# Side-chain choices in a minibinder for a Nocardia XRE regulator

Our target was an XRE family transcriptional regulator from Nocardia, possibly just one domain of it. The site combined a short strand with neighbouring helices and loops, presenting backbone groups, hydrophobic surface and charged side chains.

The target sequence: MALSLAGKINRMIAYSHRWDEPAIDNLKIAAALTEALGRTVDPGEIAALRTGSVVEITREVAEELCALCGVTDVAYLLPVGDEDVDIDLRLQLWTLARDRGVQHVAARALTRDKLRELIADLRALPVRTR

The starting minibinder, 83 residues long: NKFAKIFREEIVFIKSEEKLGRDPSAEEMERLMEALKNAKTDQEVYETLKKMEELAKKNPSAIYVLLEFKREQPELFEELAAQ

The predicted pose of the binder on its target:
């Protein structure tokens, strides 16, 4: 099943913060993009992308969203093949790990199947208390 | 020394510190992982894993890493129990 743009944007935002901080809200996202792009981006534009009301994104906005969220490869939002699948699994892994206090993992290889297995294992662990 | 060879040649340790606060037990975890990677004998592996089992009381990575090692190498944990 293909990954939606809205789902990936929400995944990046959920990934982008420390375990003890709230996720950045649309007002702050819009302000950061306005500053970076030199044109007004309002929170409604961010909300439309995050709800799937708008299903296309320009490269300039995609690049700045990725930079804001610490995702180094804009191919996550603008894939040519299926490289967004691997990036998405890694974001899931580290978001789950963050919330469970897991700083290290070990494996022989990080195939998609192994990543899905690690994600399942992390979901079985308790979320740490703030 | 078959287990020591596995840790040197096949296991990849991966870490992320960017989204986590500082954790005093993380330095101990890193020391234990490095000891596993540098172990020359299976006895060194066993000693390090025993320390990691004790660390698992307070370090979530140790719990997870030990579960992965048990899944990947159940013979290792049979040998460890024999120590």
């Amino acid at each position: 099943m293909a990954l939606s743009l809205a789902g990936k944007i929400n995944r990046m935002i959920a990934y982008s913060h420390r375990w003890d901080e709230p996720a950045i809200d649309n007002l702050k996202i819009a302000a950061a993009l306005t500053e970076a792009l030199g044109r007004t981006v309002d929170p409604g534009e961010i909300a439309a992308l995050r709800t799937g009301s708008v299903v296309e994104i320009t490269r300039e906005v995609a690049e700045e969203l990725c930079a804001l969220c610490g995702v180094t490869d804009v191919a996550y939002l603008l894939p040519v093949g299926d490289e967004d699948v691997d990036i998405d699994l890694r974001l899931q892994l580290w978001t789950l790990a963050r919330d469970r206090g897991v700083q290290h993992v070990a494996a022989r290889a990080l195939t998609r199947d192994k990543l899905r297995e690690l994600i399942a294992d992390l979901r079985a662990l308790p979320v740490r208390t703030r | 020394n078959k287990f020591a060879k596995i840790f040197r040649e096949e296991i990849v340790f991966i870490k992320s510190e960017e989204k986590l606060g500082r954790d005093p037990s993380a330095e101990e975890m890193e020391r234990l992982m490095e000891a596993l990677k540098n172990a020359k004998t299976d006895q060194e592996v066993y000693e390090t894993l025993k320390k990691m089992e004790e660390l698992a009381k307070k370090n979530p990575s140790a719990i997870y890493v030990l579960l992965e090692f048990k899944r990947e190498q159940p013979e290792l944990f049979e040998e460890l129990a024999a120590q």

Everything said here about structures and binding came from computed predictions, and none of it was measured. Each step made substitutions in the incumbent, the best design up to that point, and was judged against it.

## Val12Gln/Arg71Lys

We began with a design that the model could not place reliably on the target. Binder Val12, in the strand, and Arg71, in helix 4, therefore had no assignable partners. With glutamine and lysine there, the variant scored below the start. It too lacked a reliable placement, leaving no contacts to interpret.

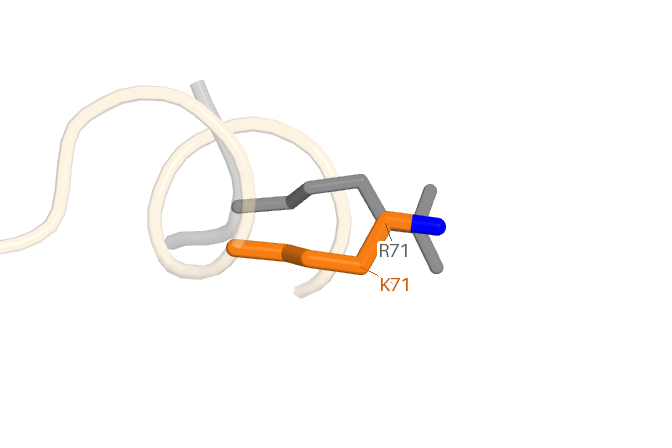
Arg71Lys, with the old binder overlaid on the new pose: the old side chain is gray, the new one orange, and target residues, blue in these close-ups, are too distant to appear. Only one of the repeated predictions is pictured each time, with dashes for its possible hydrogen bonds; some don't hold up in repeat predictions, and the text doesn't count them.

## Lys15Asn/Leu20Lys

Next, the binder's strand lost a charge at Lys15, and its loop gained one at Leu20. Neither old residue had known partners. Predicted affinity decreased, and the complex remained too uncertain to say why.

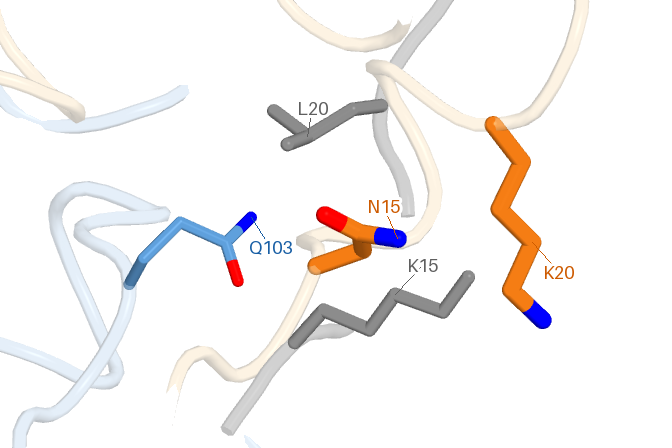
Lys15Asn/Leu20Lys near target Gln103, with the old binder overlaid on the new pose.

## Ile63Phe

In helix 4, binder Ile63, also without defined contacts, became an aromatic phenylalanine. This made a poorer predicted binder, again with no dependable geometry to explain it.

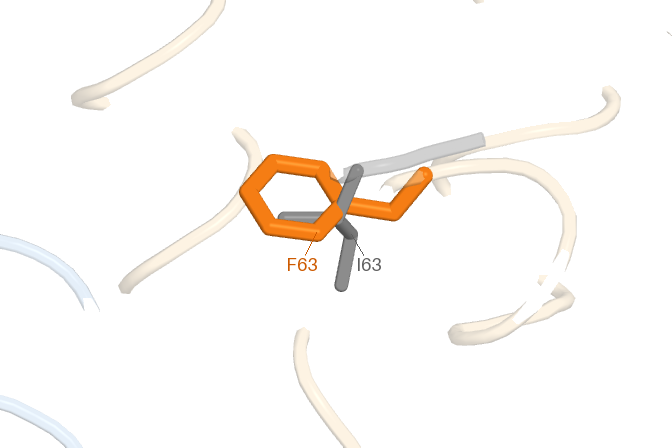
Ile63Phe, with the old binder overlaid on the new pose and no target residue within drawing range.

## Glu68Trp

Further along that helix, tryptophan replaced binder Glu68, whose partners were likewise unknown. The variant scored above the start and became the incumbent. Now we had an interpretable complex, with Trp68 against target Ala106, Ala107 and Arg108. The broad ring plausibly helped settle the binder onto that stretch.

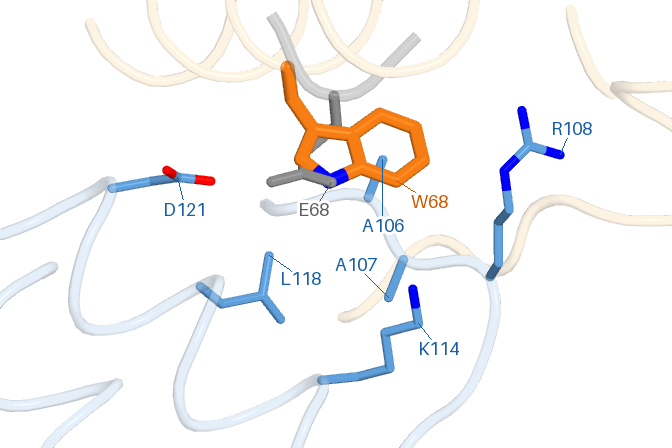
Glu68Trp among target Ala106, Ala107, Arg108, Lys114, Leu118 and Asp121.

## Ile14Leu/Glu17Pro

Binder Ile14, in the strand, lay against target Trp94, Val105 and Leu110 and paired with the Val105 backbone. The binder's loop residue Glu17 only grazed target Tyr15. With leucine and proline in their places, predicted affinity increased greatly, and both were carried forward.

Leu14 kept the same partners, while Pro17 met target Trp94. Binder Leu20 gained packing with target Tyr15 and a backbone hydrogen bond to Trp19. Proline may have stiffened the loop in a useful shape, but the step did not separate the substitutions.

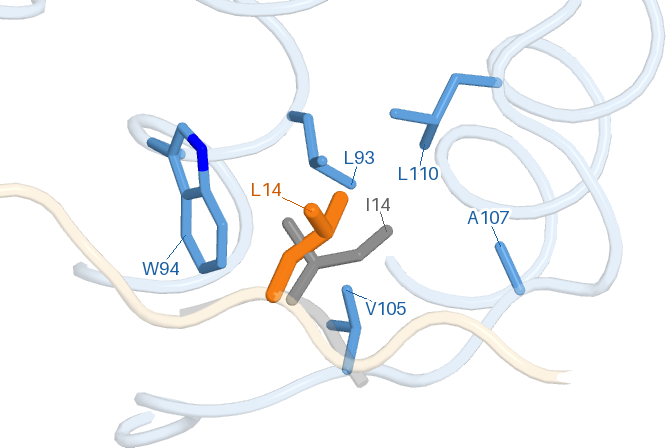
Ile14Leu beside target Leu93, Trp94, Val105, Ala107 and Leu110.

## Glu30Asp

Binder Glu30, in helix 2, both touched and hydrogen-bonded to target His104. Shortening it to aspartate was predicted to improve binding, giving a new incumbent. Asp30 kept the hydrogen bond without the packing, and binder Ser61 gained a bond to the same histidine. Perhaps the shorter acid let these polar groups fit together better.

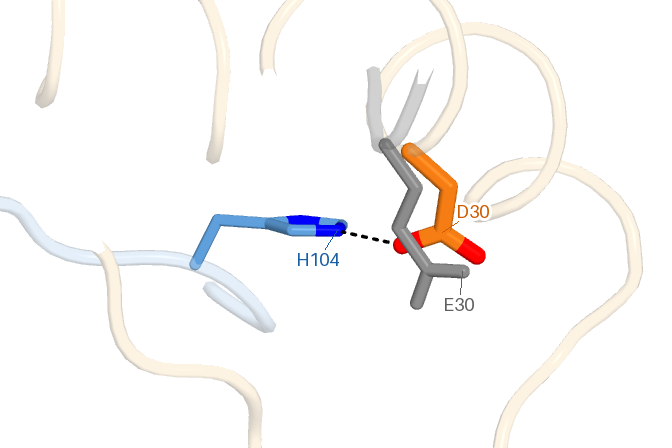
Glu30Asp next to target His104.

## Ile11Tyr

Binder Ile11, just before the strand, brushed target Ala106 and Ala107. Tyrosine there left predicted affinity essentially unchanged, so the incumbent stayed. The ring rested on both alanines and target Arg108, but binder helix 4 lost packing on target Val105 and Ala106, possibly cancelling the gain.

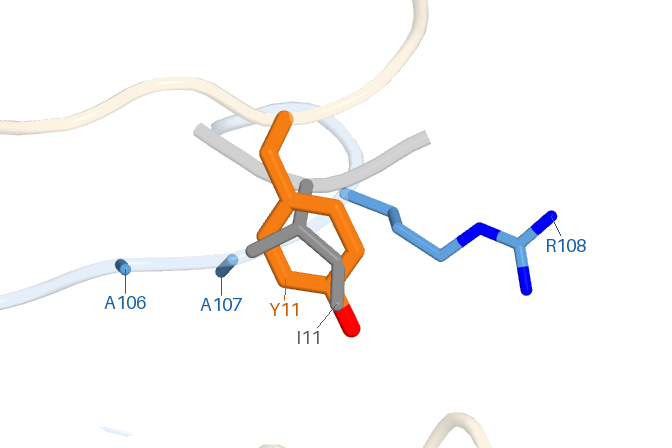
Ile11Tyr beside target Ala106, Ala107 and Arg108.

## Arg22Val/Met29Thr

The binder's loop residue Arg22 skimmed target Trp19 and Gln103, while its Met29, in helix 2, leaned on target His104. The valine and threonine variant scored far below the incumbent. Val22 remained peripheral, Thr29 scarcely reached the histidine, and binder Ser61 lost its hydrogen bonds to it. Loosening around target His104 was a plausible cause, though neither substitution was tested alone.

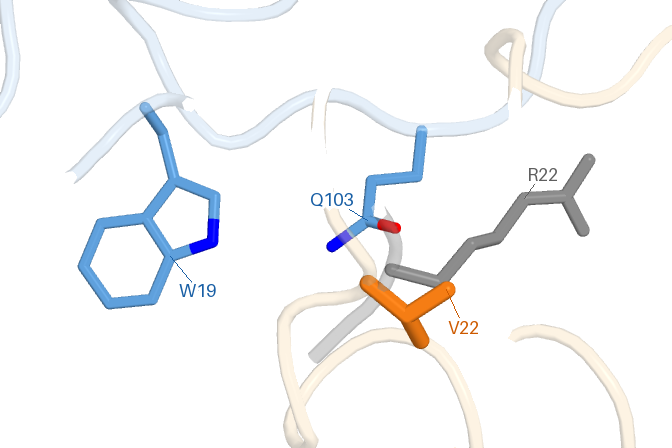
Arg22Val near target Trp19 and Gln103.

## Lys15Leu

In the binder's strand, Lys15 made only glancing contact with target Trp94, Gln103 and His104. Leucine was predicted to impair binding severely. It nestled against target Trp94 and Ala97 and paired with the Gln103 backbone, but the binder shifted, and its Val12 and Leu14 lost their backbone bonds. Burying the new hydrophobic group may have pulled the strand out of register.

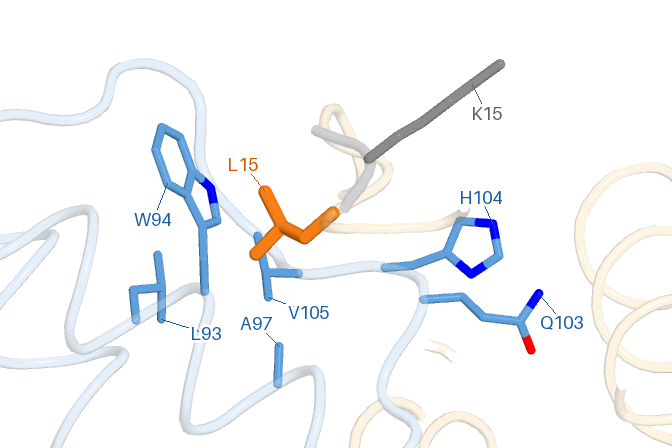
Lys15Leu with target residues including Trp94, Ala97, Gln103 and His104.

## Val12Thr/Leu20Gln

Binder Val12 paired with the backbone of target Ala107. Binder Leu20 paired with that of target Trp19 and sat against Tyr15 and Trp94. Making both positions polar produced a much poorer predicted binder.

Thr12 kept its backbone bond, whereas Gln20 moved toward target Arg98, Gly101 and Gln103, forming hydrogen bonds to Arg18, Val102 and Arg128. These apparently could not make up for the loop's lost contacts, although Thr12 may also have contributed.

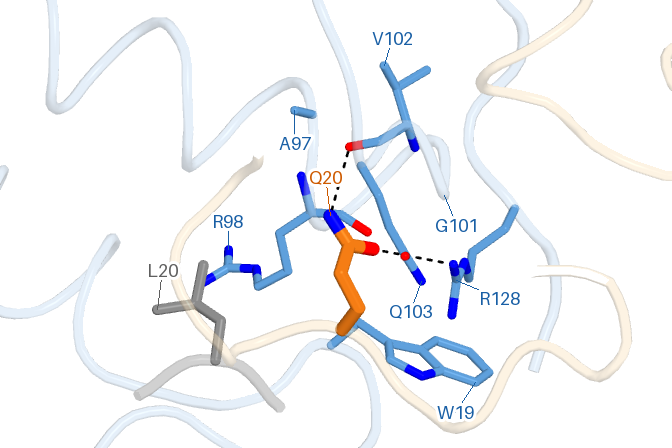
Leu20Gln near target Trp19, Arg98, Gly101, Val102, Gln103 and Arg128, with the old binder overlaid on the new pose.

## Gly21Trp/Arg22Leu

In the same binder loop, Gly21 and Arg22 lightly touched target Trp19 and Gln103. With tryptophan and leucine, the design was less likely to bind, by the model. Leu22 stayed marginal, and Trp21 spread across target Trp19, Arg98, Gly101, Gln103 and Arg128. However, binder Lys19 and Asp23 lost hydrogen bonds, suggesting that the loop was disturbed.

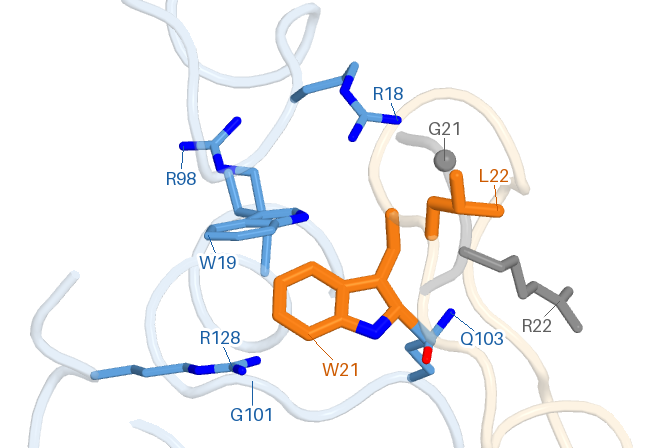
Gly21Trp/Arg22Leu among target Arg18, Trp19, Arg98, Gly101, Gln103 and Arg128.

## Leu20Tyr

This step changed only binder Leu20, the neighbour of target Tyr15 and Trp94. Predicted affinity decreased sharply. Tyrosine still reached both rings and hydrogen-bonded to target Tyr15 and Arg18, but the backbone pairing with Trp19 disappeared. Binder Lys19 also let go of target Leu68 and Cys69. The larger side chain probably fitted this loop poorly.

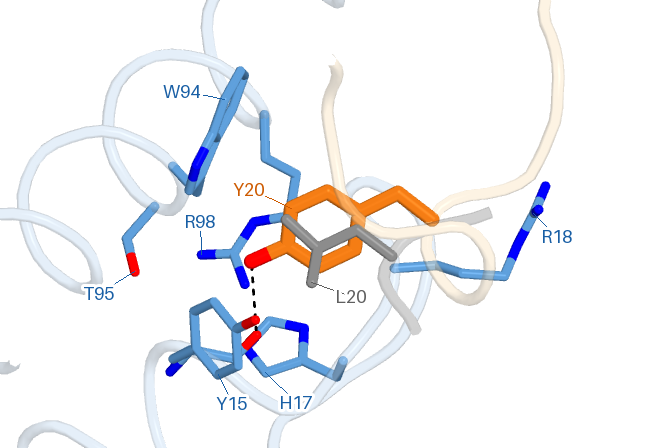
Leu20Tyr among target Tyr15, His17, Arg18, Trp94, Thr95 and Arg98.

## Ile11Leu/Met29His

Binder Ile11 lay at the fringe of target Ala106 and Ala107, and binder Met29 rested on target His104. Substituting leucine and histidine made binding far less likely, by the model. Leu11 gained packing on target Ala106 and Arg108, but His29 hardly met target His104. That echoed Thr29 and pointed to a role for the long, flexible methionine, again without isolating it.

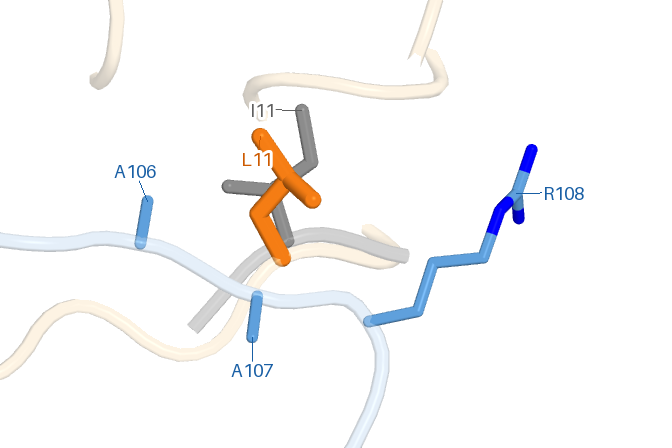
Ile11Leu beside target Ala106, Ala107 and Arg108.

## Lys15Met

We returned to binder Lys15, at the edge of target Trp94, Gln103 and His104. Methionine scored far below the incumbent. It lay against target Trp94, Ala97 and Arg98, and once more the binder slid, losing its original backbone pairing. Lysine may have helped precisely because its charge discouraged burial on that patch.

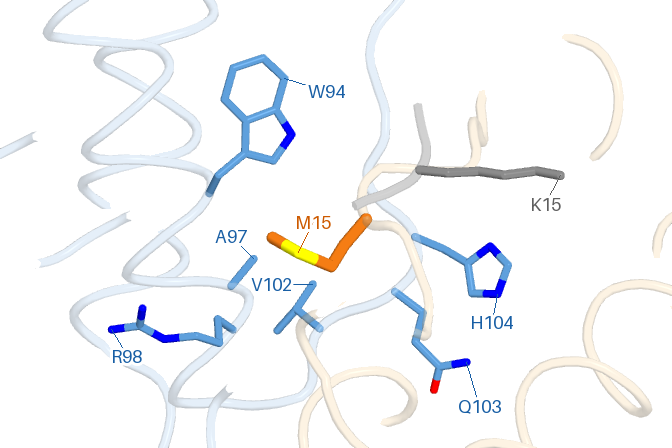
Lys15Met with target residues including Trp94, Ala97, Arg98 and His104.

## Arg22Gly/Trp68Ser

Binder Arg22 made little contact, whereas binder Trp68 covered target Ala106 through Arg108 and hydrogen-bonded to the Ala106 backbone. Trimmed to glycine and serine, the design scored level with the incumbent and was not kept. Ser68 preserved the hydrogen bond, and binder Ile11 took over the packing, which may explain why the ring was dispensable here.

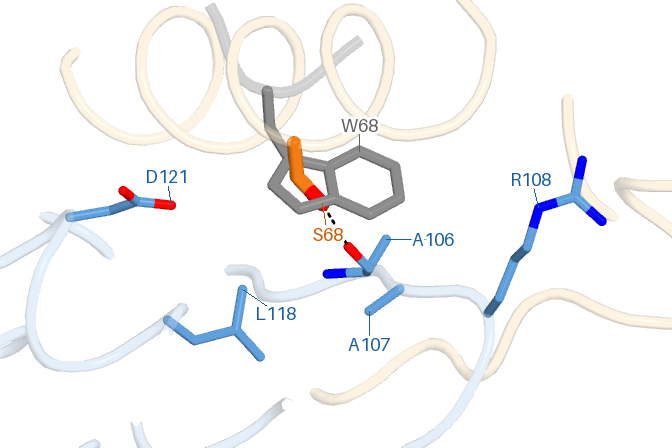
Trp68Ser near target Ala106, Ala107, Arg108, Leu118 and Asp121.

## Tyr64Ile/Trp68Glu

In helix 4, binder Tyr64 contacted target Val102, Val105, Leu122 and Leu125 and hydrogen-bonded to Asp121. Binder Trp68 still lay along target Ala106 through Arg108. Isoleucine at 64, with the starting glutamate restored at 68, gave a better predicted binder and the next incumbent.

Ile64 retained most of the hydrophobic partners. Glu68 formed a salt bridge with target Lys114, although it sat near the like charges of Glu117 and Asp121. Either substitution could have supplied the gain, and the value of tryptophan seemed to depend on its surroundings.

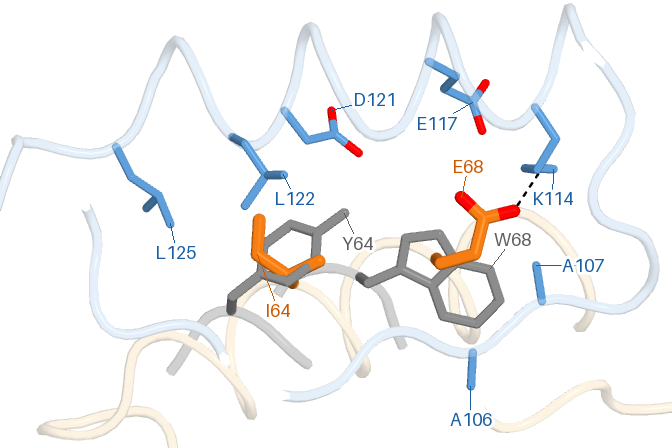
Tyr64Ile/Trp68Glu among target Ala106, Ala107, Lys114, Glu117, Asp121, Leu122 and Leu125.

## Lys19Arg/Leu20Phe

The binder's loop residue Lys19 touched target Ser16, Cys69 and Gly70 and bonded to the Leu68 backbone. Binder Leu20 lay against target Tyr15, Trp94 and Arg98. Enlarging both was predicted to impair binding greatly.

Yet Arg19 added hydrogen bonds, and Phe20 kept leucine's partners, so the local contacts did not explain the result. Packing lost elsewhere, at binder Leu14, Pro60 and Ser61, may have mattered.

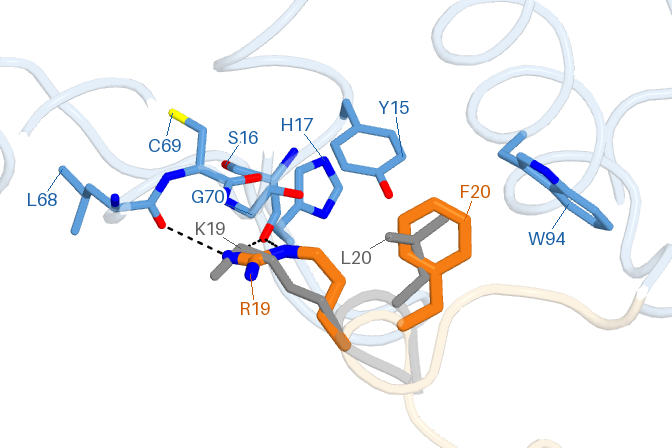
Lys19Arg/Leu20Phe among target Tyr15, Ser16, His17, Leu68, Cys69, Gly70 and Trp94.

## Ser61Leu

Binder Ser61, in helix 4, sat against target His104 and hydrogen-bonded to the Gln103 backbone. With leucine, predicted affinity decreased steeply, and the model could no longer place the binder reliably. Leucine lacked the hydroxyl and was probably too bulky for the space.

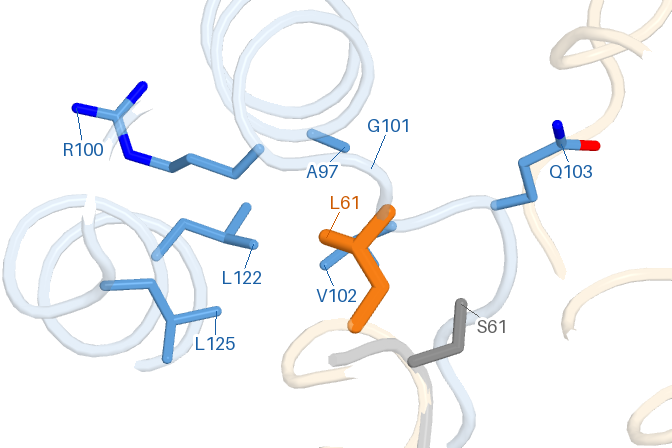
Ser61Leu overlaid on the earlier design's pose, near target residues including Gly101, Val102, Gln103 and Leu122.

## What this target wants from a binder

The best design overall came from the Tyr64Ile/Trp68Glu step. It differed from the start by Ile14Leu/Glu17Pro/Glu30Asp/Tyr64Ile, scored far above it, and had a confidently predicted interface.

Its sequence: NKFAKIFREEIVFLKSPEKLGRDPSAEEMDRLMEALKNAKTDQEVYETLKKMEELAKKNPSAIIVLLEFKREQPELFEELAAQ

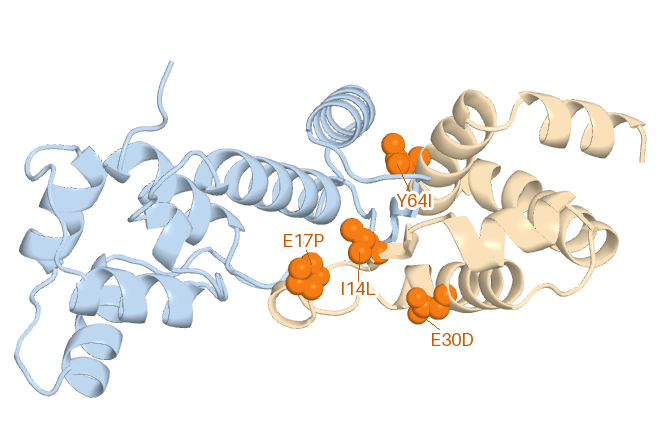
The whole final complex, with the target pale blue, the binder pale orange, and side chains that differ from the start as orange spheres.

The predictions favored a binder whose Val12, Leu14 and Ser16 paired backbone to backbone with target Ala107, Val105 and Gln103. They favored an aliphatic side chain at binder position 14 and, in the following loop, Pro17 and Leu20 against target Tyr15 and Trp94.

Around target His104, the preferred binder combination was a flexible hydrophobic Met29, a short acidic Asp30 and a small polar Ser61. In helix 4, binder Ile64 covered target Val102, Leu122 and Leu125. Complementary charges completed the interface: binder Glu68 and Glu72 met target Lys114, binder Arg71 met target Glu117 and Asp121, and binder Glu10 and Asp23 met target Arg108 and Arg128, respectively.

The predictions argued against hydrophobic replacements for binder Lys15, bulk at 61, and aromatic or polar replacements for Leu20. Paired substitutions also cautioned against giving up Met29 or crowding the loop at 21. Added local contacts generally did not raise predicted affinity when the strand pairing, the loop's anchors or the contacts with target His104 were lost along the way.